The target is an FHA domain-containing protein from Alphaproteobacteria.

Target sequence: MTLRLTVLTSPVPQPRPELRLEGGRAVLGREPGCDWQIDDPEMFVSRRHCIVEATAEGWTVTDTSSGGLFIDAAAEPLGPGRSAALCDGMRLRLGDVTLGVAVEAVAGGGTAAPPPPRPCASPLLPPPPPPPPPPP

Starting minibinder: GGFSEEELRRMFIRMRRIFYRMEYRLYRMYRRSPGNRREIWRMYIRLRRMMRRLYRLMARFIPL

Backbone model:
């Protein structure tokens, strides 16, 4: 079972735009010791923001942030110490960085067509992006 | 004396929730009111500045 996390949007370039895991766990955060370091000079991404982890039933994410981990369109963060199942097609927001979630049931060698959206999507509105600069 | 790390962290989370809700309301106003986009954008930037100041202040007392 393969987890792939991809940077969809970010206020600064990310040297590593993707994380792939076949199992185990990874810590995501601003701190250099994280398994996936996410750059954020504004410090909205916590030093250790969240932990993704394989379980017998799939992949989970645990919110370890001070500022909040937001899933899909949730108006509230997941909450400190709380966990949620990762579904294919989910979006995670850490500060101003948005990650796309892909979960594959079988480790394949090739690229498969993207599956249809899964029904576990949140009913809440998406977190707001920053607005564009003002018009001239 | 003073506040413990846990108490400061809980206060930070509450304050951040308030800022996030205000940010979301401004985003909706921005989308709904094209004639006021410049003013709403300025309020949004000011809100983001206040949030950055909160993060930097709290970072002096708790690891973020």
């Amino acid at each position: 079972m393969t987890l792939r996390l991809t940077v969809l949007t970010s206020p600064v370039p990310q040297p590593r735009p993707e994380l792939r895991l076949e199992g185990g766990r990874a810590v995501l955060g601003r701190e250099p010791g994280c398994d996936w370091q996410i750059d954020d000079p504004e410090m909205f991404v916590s030093r250790r923001h969240c932990i993704v982890e394989a379980t017998a039933e799939g992949w989970t994410v645990t919110d370890t942030s001070s500022g909040g981990l937001f899933i899909d369109a949730a108006a509230e963060p997941l909450g400190p110490g709380r966990s949620a199942a990762l579904c294919d097609g989910m979006r995670l927001r850490l500060g101003d960085v948005t990650l796309g979630v892909a979960v594959e049931a079988v480790a394949g060698g090739g690229t498969a067509a993207p599956p249809p959206p899964r029904p576990c999507a949140s009913p809440l509105l998406p977190p707001p992006p920053p607005p564009p600069p003002p018009p001239p | 004396g003073g506040f413990s790390e846990e108490e400061l962290r809980r206060m930070f989370i509450r304050m951040r929730r308030i800022f996030y809700r205000m940010e979301y309301r401004l985003y909706r106003m921005y989308r709904r009111s094209p004639g006021n986009r410049r003013e709403i954008w300025r309020m949004y930037i000011r809100l983001r500045r206040m949030m950055r100041r909160l993060y930097r202040l709290m970072a002096r007392f708790i690891p973020l």

Nothing here rests on measurement; every structure and outcome is a prediction.

## Y20H+Y24L

In the binder's first helix, Tyr20 rests on target Phe70, while Tyr24 makes no lasting contact. Would Y20H+Y24L make a stronger or a weaker binder? Stronger, the prediction suggests, so it becomes the baseline.

His20 keeps Phe70, adds Ala75 and hydrogen-bonds to the backbone of Ala74. Leu24 also meets Ala75. Smaller side chains may fit this loop more closely, though neither edit can claim the credit alone.

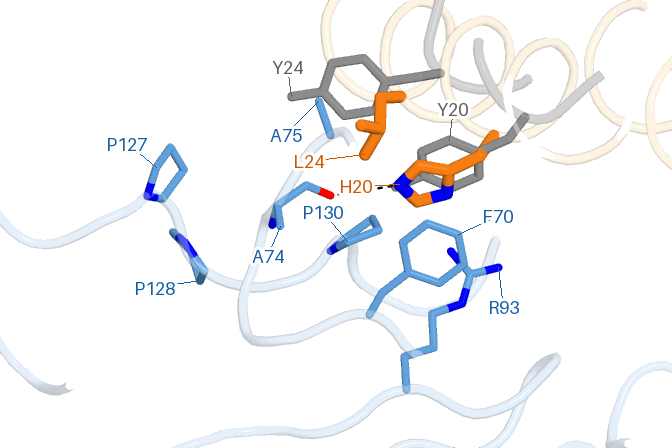
Y20H+Y24L near target Phe70, Ala74 and Ala75, with old side chains gray, new ones orange and target residues blue. Throughout, dashed lines are the polar contacts of just the one model drawn; only those that persist from model to model count as bonds in the text.

## M51Q

Met51, in the binder's second helix, lies against target Phe44. Would M51Q outcompete the baseline? No, it is predicted to lose. Gln51 still reaches Phe44, but its polar amide is probably a poorer partner for the ring than flexible, nonpolar methionine.

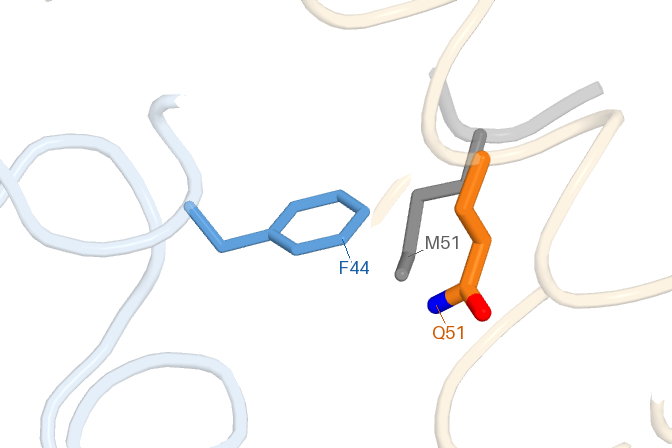
M51Q beside target Phe44.

## R17D+P63W

Binder Arg17 forms a salt bridge with target Glu76 and touches Pro77, while Pro63, in the binder's tail, leans on target Arg47. Is R17D+P63W worth prioritizing? No, predicted binding falls sharply.

No reliable placement emerges. Aspartate could repel Glu76, and tryptophan could crowd the tail.

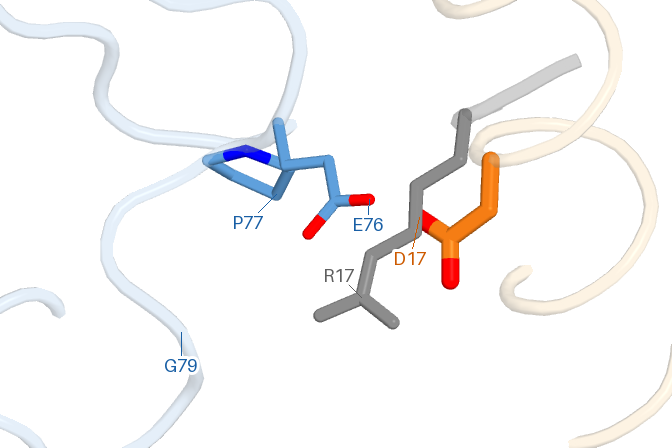
R17D near target Glu76, Pro77 and Gly79.

## Y30E+Y44H

Binder Tyr30 and Tyr44, one on each helix, have no steady partner in the baseline. With Y30E+Y44H, would the complex be more or less stable? About equally stable, as modelled, so the baseline stays. Both new residues only graze target Pro132, suggesting that these positions contribute little.

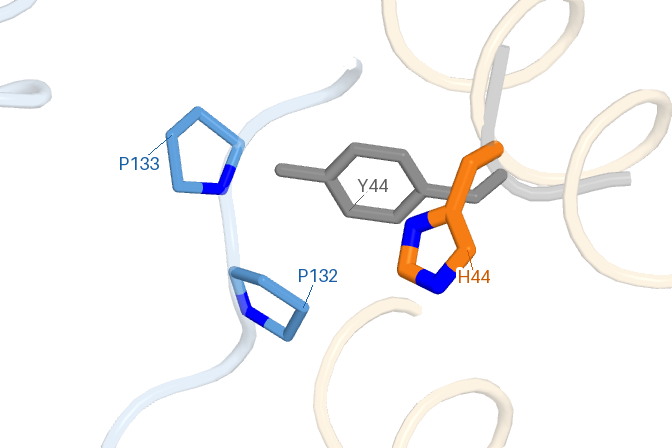
Y44H near target Pro132 and Pro133.

## I13R

Ile13, in the binder's first helix, just brushes target Ser66 and Pro80. Is I13R a gain, a loss or a wash? A large predicted gain, and it is carried forward.

Arg13 settles against Pro80. Binder Phe12 also gains target Gly67, and the backbone of binder Leu64 hydrogen-bonds to Ser66. Arginine's longer chain probably spans a gap that isoleucine cannot, helping the binder seat itself.

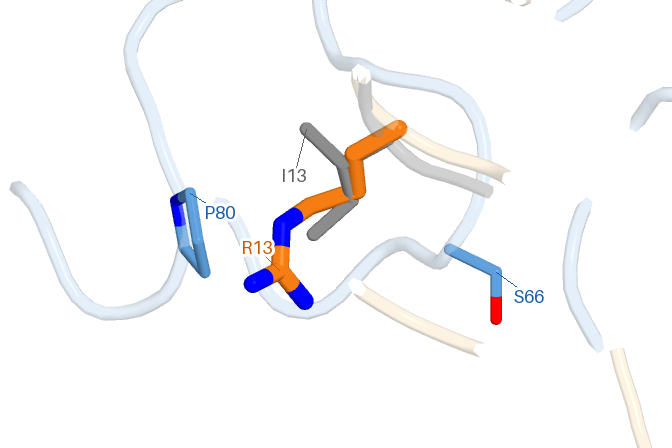
I13R near target Ser66 and Pro80.

## R9S+R48Y

Binder Arg9 hydrogen-bonds to target Ser66. On the second helix, Arg48 pairs with target Asp96, close to the positive Arg93. Would R9S+R48Y bind more strongly or more weakly? Far more weakly, the prediction says.

The binder's position becomes uncertain. Serine may be too short to reach Ser66, and tyrosine has no charge to offer Asp96.

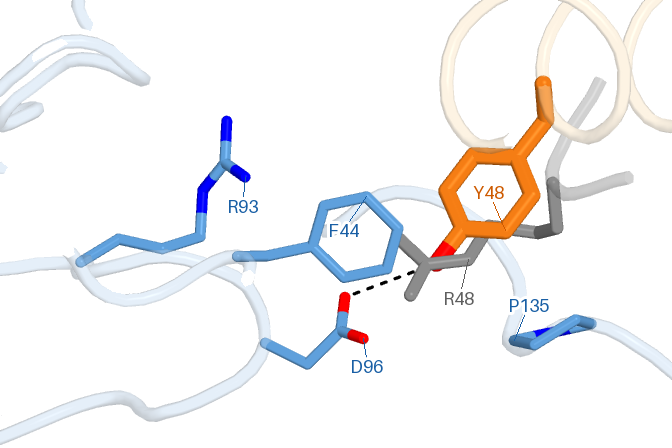
R48Y near target Phe44, Arg93 and Asp96.

## M51F

Binder Met51 still lies against target Phe44. Would M51F outcompete the baseline? No, it is expected to lose by a wide margin.

Phe51 keeps that contact, but binder Phe12 loses Gly67, Pro63 loses Arg47, and Leu64 loses its hydrogen bond to Ser66. A rigid ring may push the binder out of position. Together with M51Q, this suggests that shape and nonpolar character both matter.

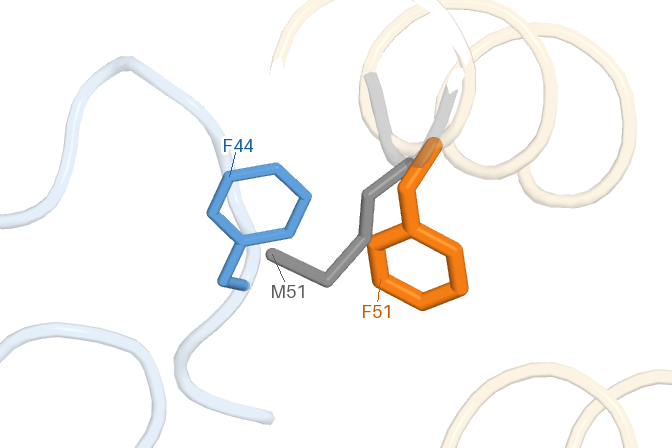
M51F beside target Phe44.

## R37M

Arg37, in the binder's second helix, has no consistent target contact. Does R37M deserve priority? Not particularly, since predicted binding is about unchanged. Met37 skims target Pro131, Pro132 and Pro134, probably too lightly to matter.

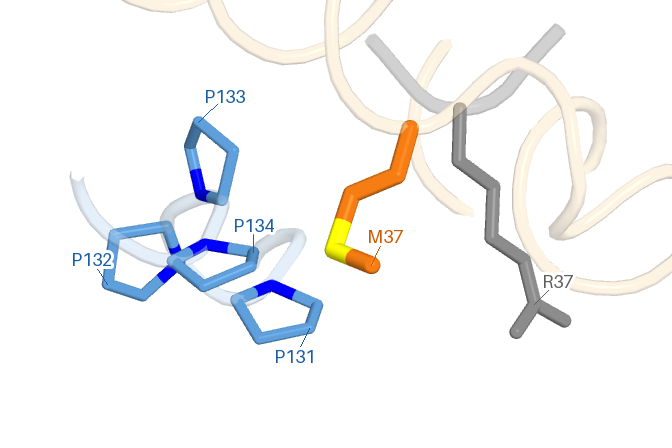
R37M along target Pro131 to Pro134.

## W41D+L64A

Binder Trp41 grazes target Pro132. The terminal Leu64 rests on target Ser66, and its backbone hydrogen-bonds to Ser46, Arg47 and Ser66. Would W41D+L64A leave the complex more or less stable? Much less stable, by prediction.

No convincing arrangement is found. Alanine could keep the backbone bonds, but leucine's bulk may be what positions them. Aspartate also seems poorly suited to a run of prolines.

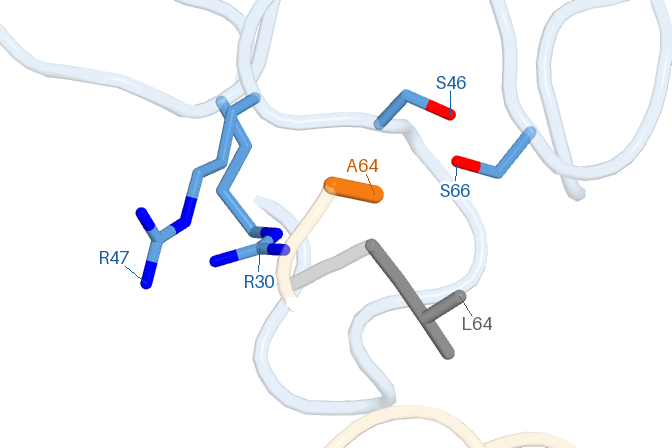
L64A laid onto the baseline's pose, near target Arg30, Ser46, Arg47 and Ser66.

## W41I+R52L

Besides Trp41's light touch on target Pro132, the binder's second helix offers Arg52, which pairs with target Glu42 and lies on Phe44. Is W41I+R52L a gain, a loss or a wash? A heavy predicted loss.

The binder has no dependable pose. Leucine cannot form the salt bridge, and isoleucine lacks a flat face for prolines, so either could be responsible.

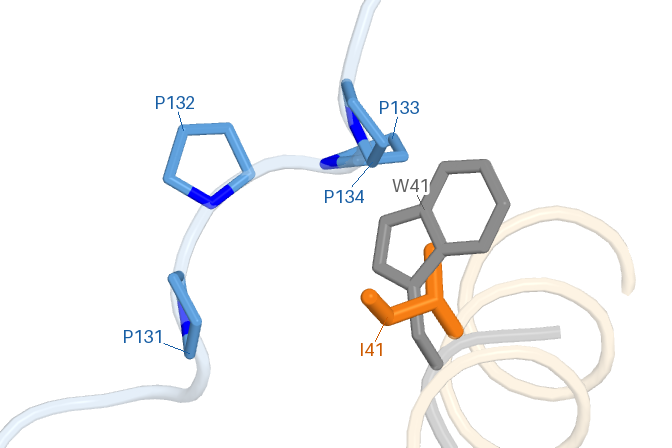
W41I along target Pro131 to Pro134.

## L24F+R52E

Binder Leu24 sits against target Ala75, and Arg52 engages Glu42 and Phe44. Would L24F+R52E be a stronger or a weaker candidate? Far weaker, as computed.

Its placement is unresolved. Glu52 would bring a negative charge toward Glu42, and Phe24 may crowd Ala75. Both candidates lacking Arg52 fare badly, which hints at its value without isolating it.

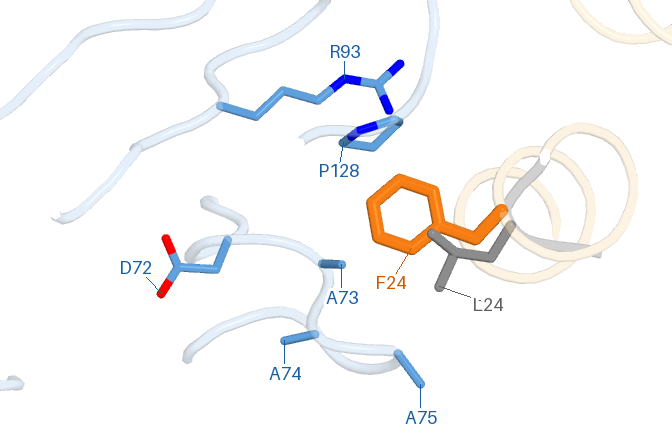
L24F laid onto the baseline's pose, near target Ala74, Ala75 and Pro128.

## H20S+R21N

Binder His20 contacts target Phe70, Ala75 and the Ala74 backbone, while Arg21 forms a salt bridge with Glu76. Could H20S+R21N beat the baseline? No, it is predicted to fall far behind.

Ser20 scarcely reaches Phe70, Asn21 finds no steady partner, and binder Glu23 loses its salt bridge with target Arg93. The shorter side chains probably loosen the first helix's hold.

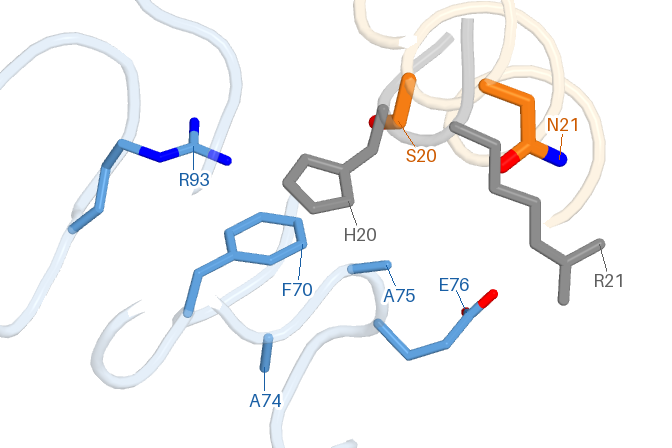
H20S+R21N near target Phe70, Ala74, Ala75 and Glu76.

## H20F

Binder His20 combines packing on target Phe70 and Ala75 with a hydrogen bond to Ala74. Should H20F be a priority? No, modelled binding drops steeply.

Phe20 retains the packing and adds Arg93, but the hydrogen bond disappears, as does the salt bridge between Glu23 and Arg93. Tyrosine and serine also lack the Ala74 bond, so this site seems to prefer a compact ring with a well-placed polar atom.

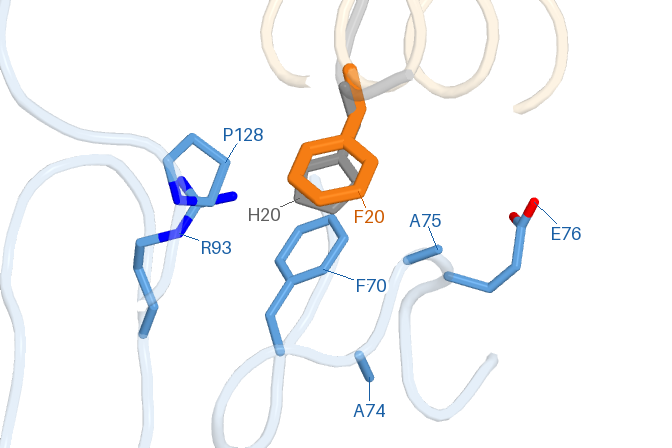
H20F near target Phe70, Ala74, Ala75 and Arg93.

## R13I+L64M

Binder Arg13 lies on target Pro80, and Leu64 ties the tail to Ser46, Arg47 and Ser66. With R13I+L64M, would the complex be more or less stable? Much less stable, the prediction indicates.

No trustworthy pose remains. Restoring isoleucine undoes a large gain, but earlier designs dock with Ile13, so Met64 probably adds to the damage.

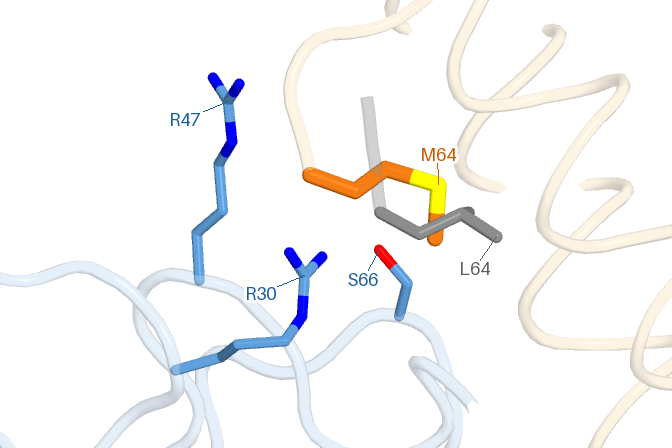
L64M near target Arg30, Arg47 and Ser66.

## F12E

Phe12, in the binder's first helix, covers target Ser66 and Gly67. Is F12E a gain, a loss or a wash? A large computed loss.

This edit alone leaves the docking uncertain. Glycine exposes backbone that a flat ring can lie against, whereas glutamate would probably bury a charge there without a partner.

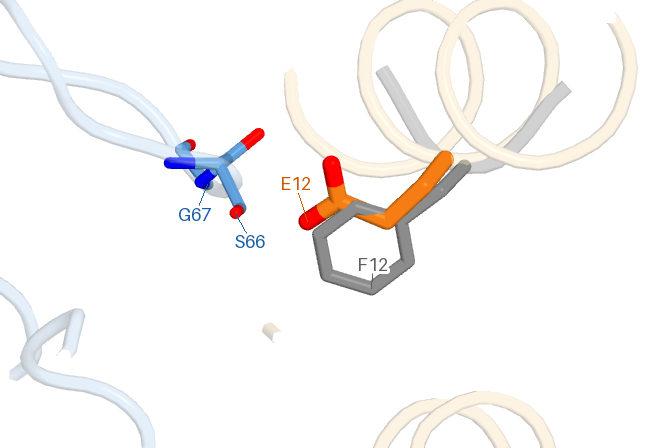
F12E laid onto the baseline's pose, beside target Ser66 and Gly67.

## F12Y+R48I

Binder Phe12 rests on target Ser66 and Gly67, and Arg48 pairs with Asp96. Would F12Y+R48I strengthen or weaken binding? It is expected to weaken it greatly.

The binder finds no clear seat. Tyrosine's hydroxyl may not fit, and isoleucine gives up the salt bridge, but their effects cannot be separated.

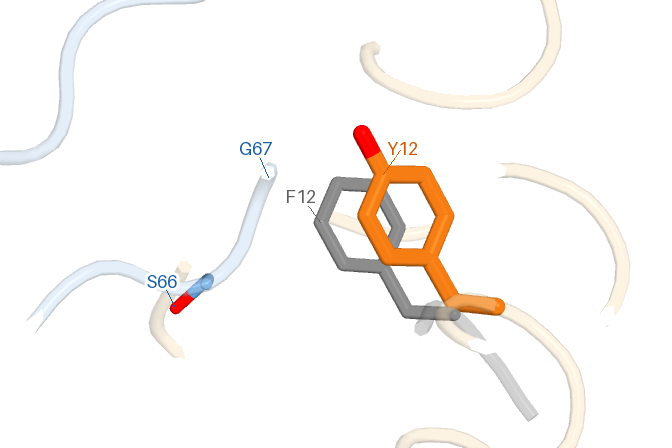
F12Y beside target Ser66 and Gly67.

## R38M

Arg38, in the binder's second helix, makes no persistent target contact. Would R38M outcompete the baseline? Plausibly not, as they are modelled as evenly matched. Met38 only brushes target Pro135, apparently adding little.

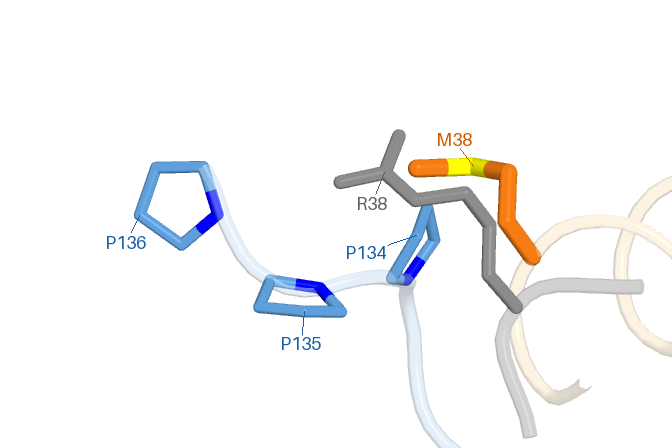
R38M near target Pro134, Pro135 and Pro136.

## R16N

Binder Arg16 touches target Gly67 and Phe70, near the similarly charged Arg93. Is R16N worth making first? There is no particular reason to, since predicted binding holds level.

Asn16 hydrogen-bonds to the Gly67 backbone and removes the like-charge pairing. However, His20 loses Ala74 and Ala75, and Glu23 loses Arg93, so gains and losses may cancel.

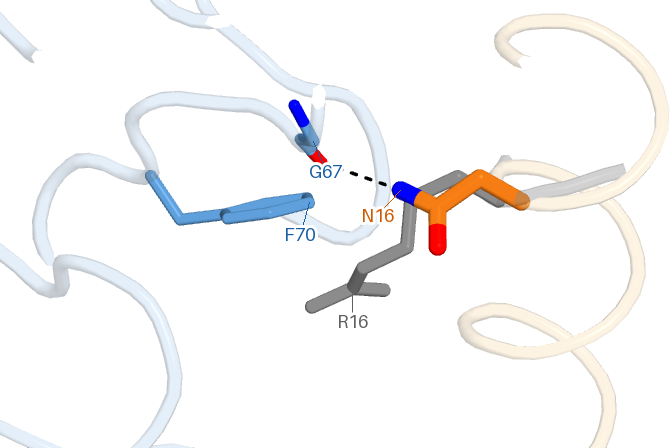
R16N beside target Gly67 and Phe70.

## I45R+R48K

In the binder's second helix, Ile45 has no steady target contact, while Arg48 pairs with target Asp96 near Arg93. Would I45R+R48K make the complex more or less stable? More stable, as predicted, and it becomes the baseline.

Lys48 keeps the salt bridge and remains near Arg93, while Arg45 finds no lasting partner. Binder Arg16 no longer sits close to Arg93, but Glu23 approaches Asp96. These contacts do not clearly explain the gain.

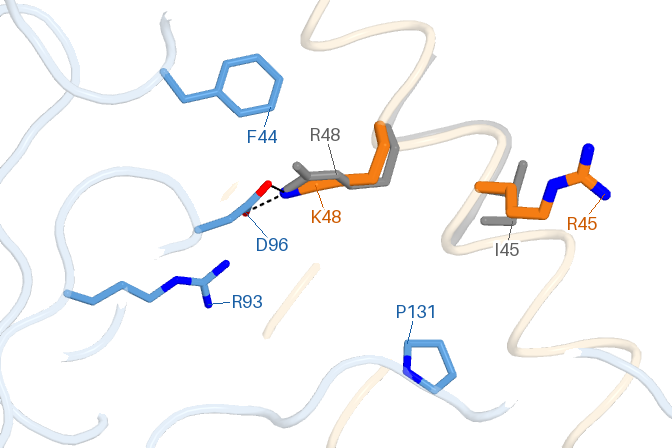
I45R+R48K near target Phe44, Arg93 and Asp96.

## What this target wants

The best design carries I13R+Y20H+Y24L+I45R+R48K. It is predicted to bind far better than the starting minibinder, with a confidently modelled interface.

Final sequence: GGFSEEELRRMFRRMRRIFHRMELRLYRMYRRSPGNRREIWRMYRRLKRMMRRLYRLMARFIPL

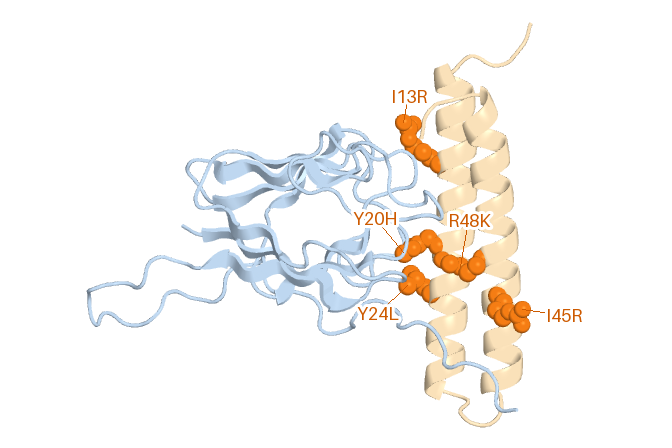
The final complex, with the target pale blue, the binder pale orange and side chains that differ from the start as orange spheres.

On the binder's first helix, the predictions favor phenylalanine at 12 over target Ser66 and Gly67, arginine at 13 reaching Pro80, and histidine at 20 against Phe70, Ala74 and Ala75. On the second, they favor flexible, nonpolar methionine at 51 against Phe44.

With less certainty, because these edits come in pairs, they favor positive side chains at binder positions 17 and 21 for Glu76, at 48 for Asp96 and at 52 for Glu42. The same caution applies to Arg9 by Ser66, Leu24 by Ala75, Trp41 along the prolines, and the Pro63 and Leu64 tail by Arg47.

The predictions argue against a negative charge at 12, phenylalanine at 20 or 51, glutamine at 51, and giving up those salt bridges. The edits tried at 16, 30, 37, 38 and 44 make little difference, and light touches on the target's proline-rich tail bring no predicted gain.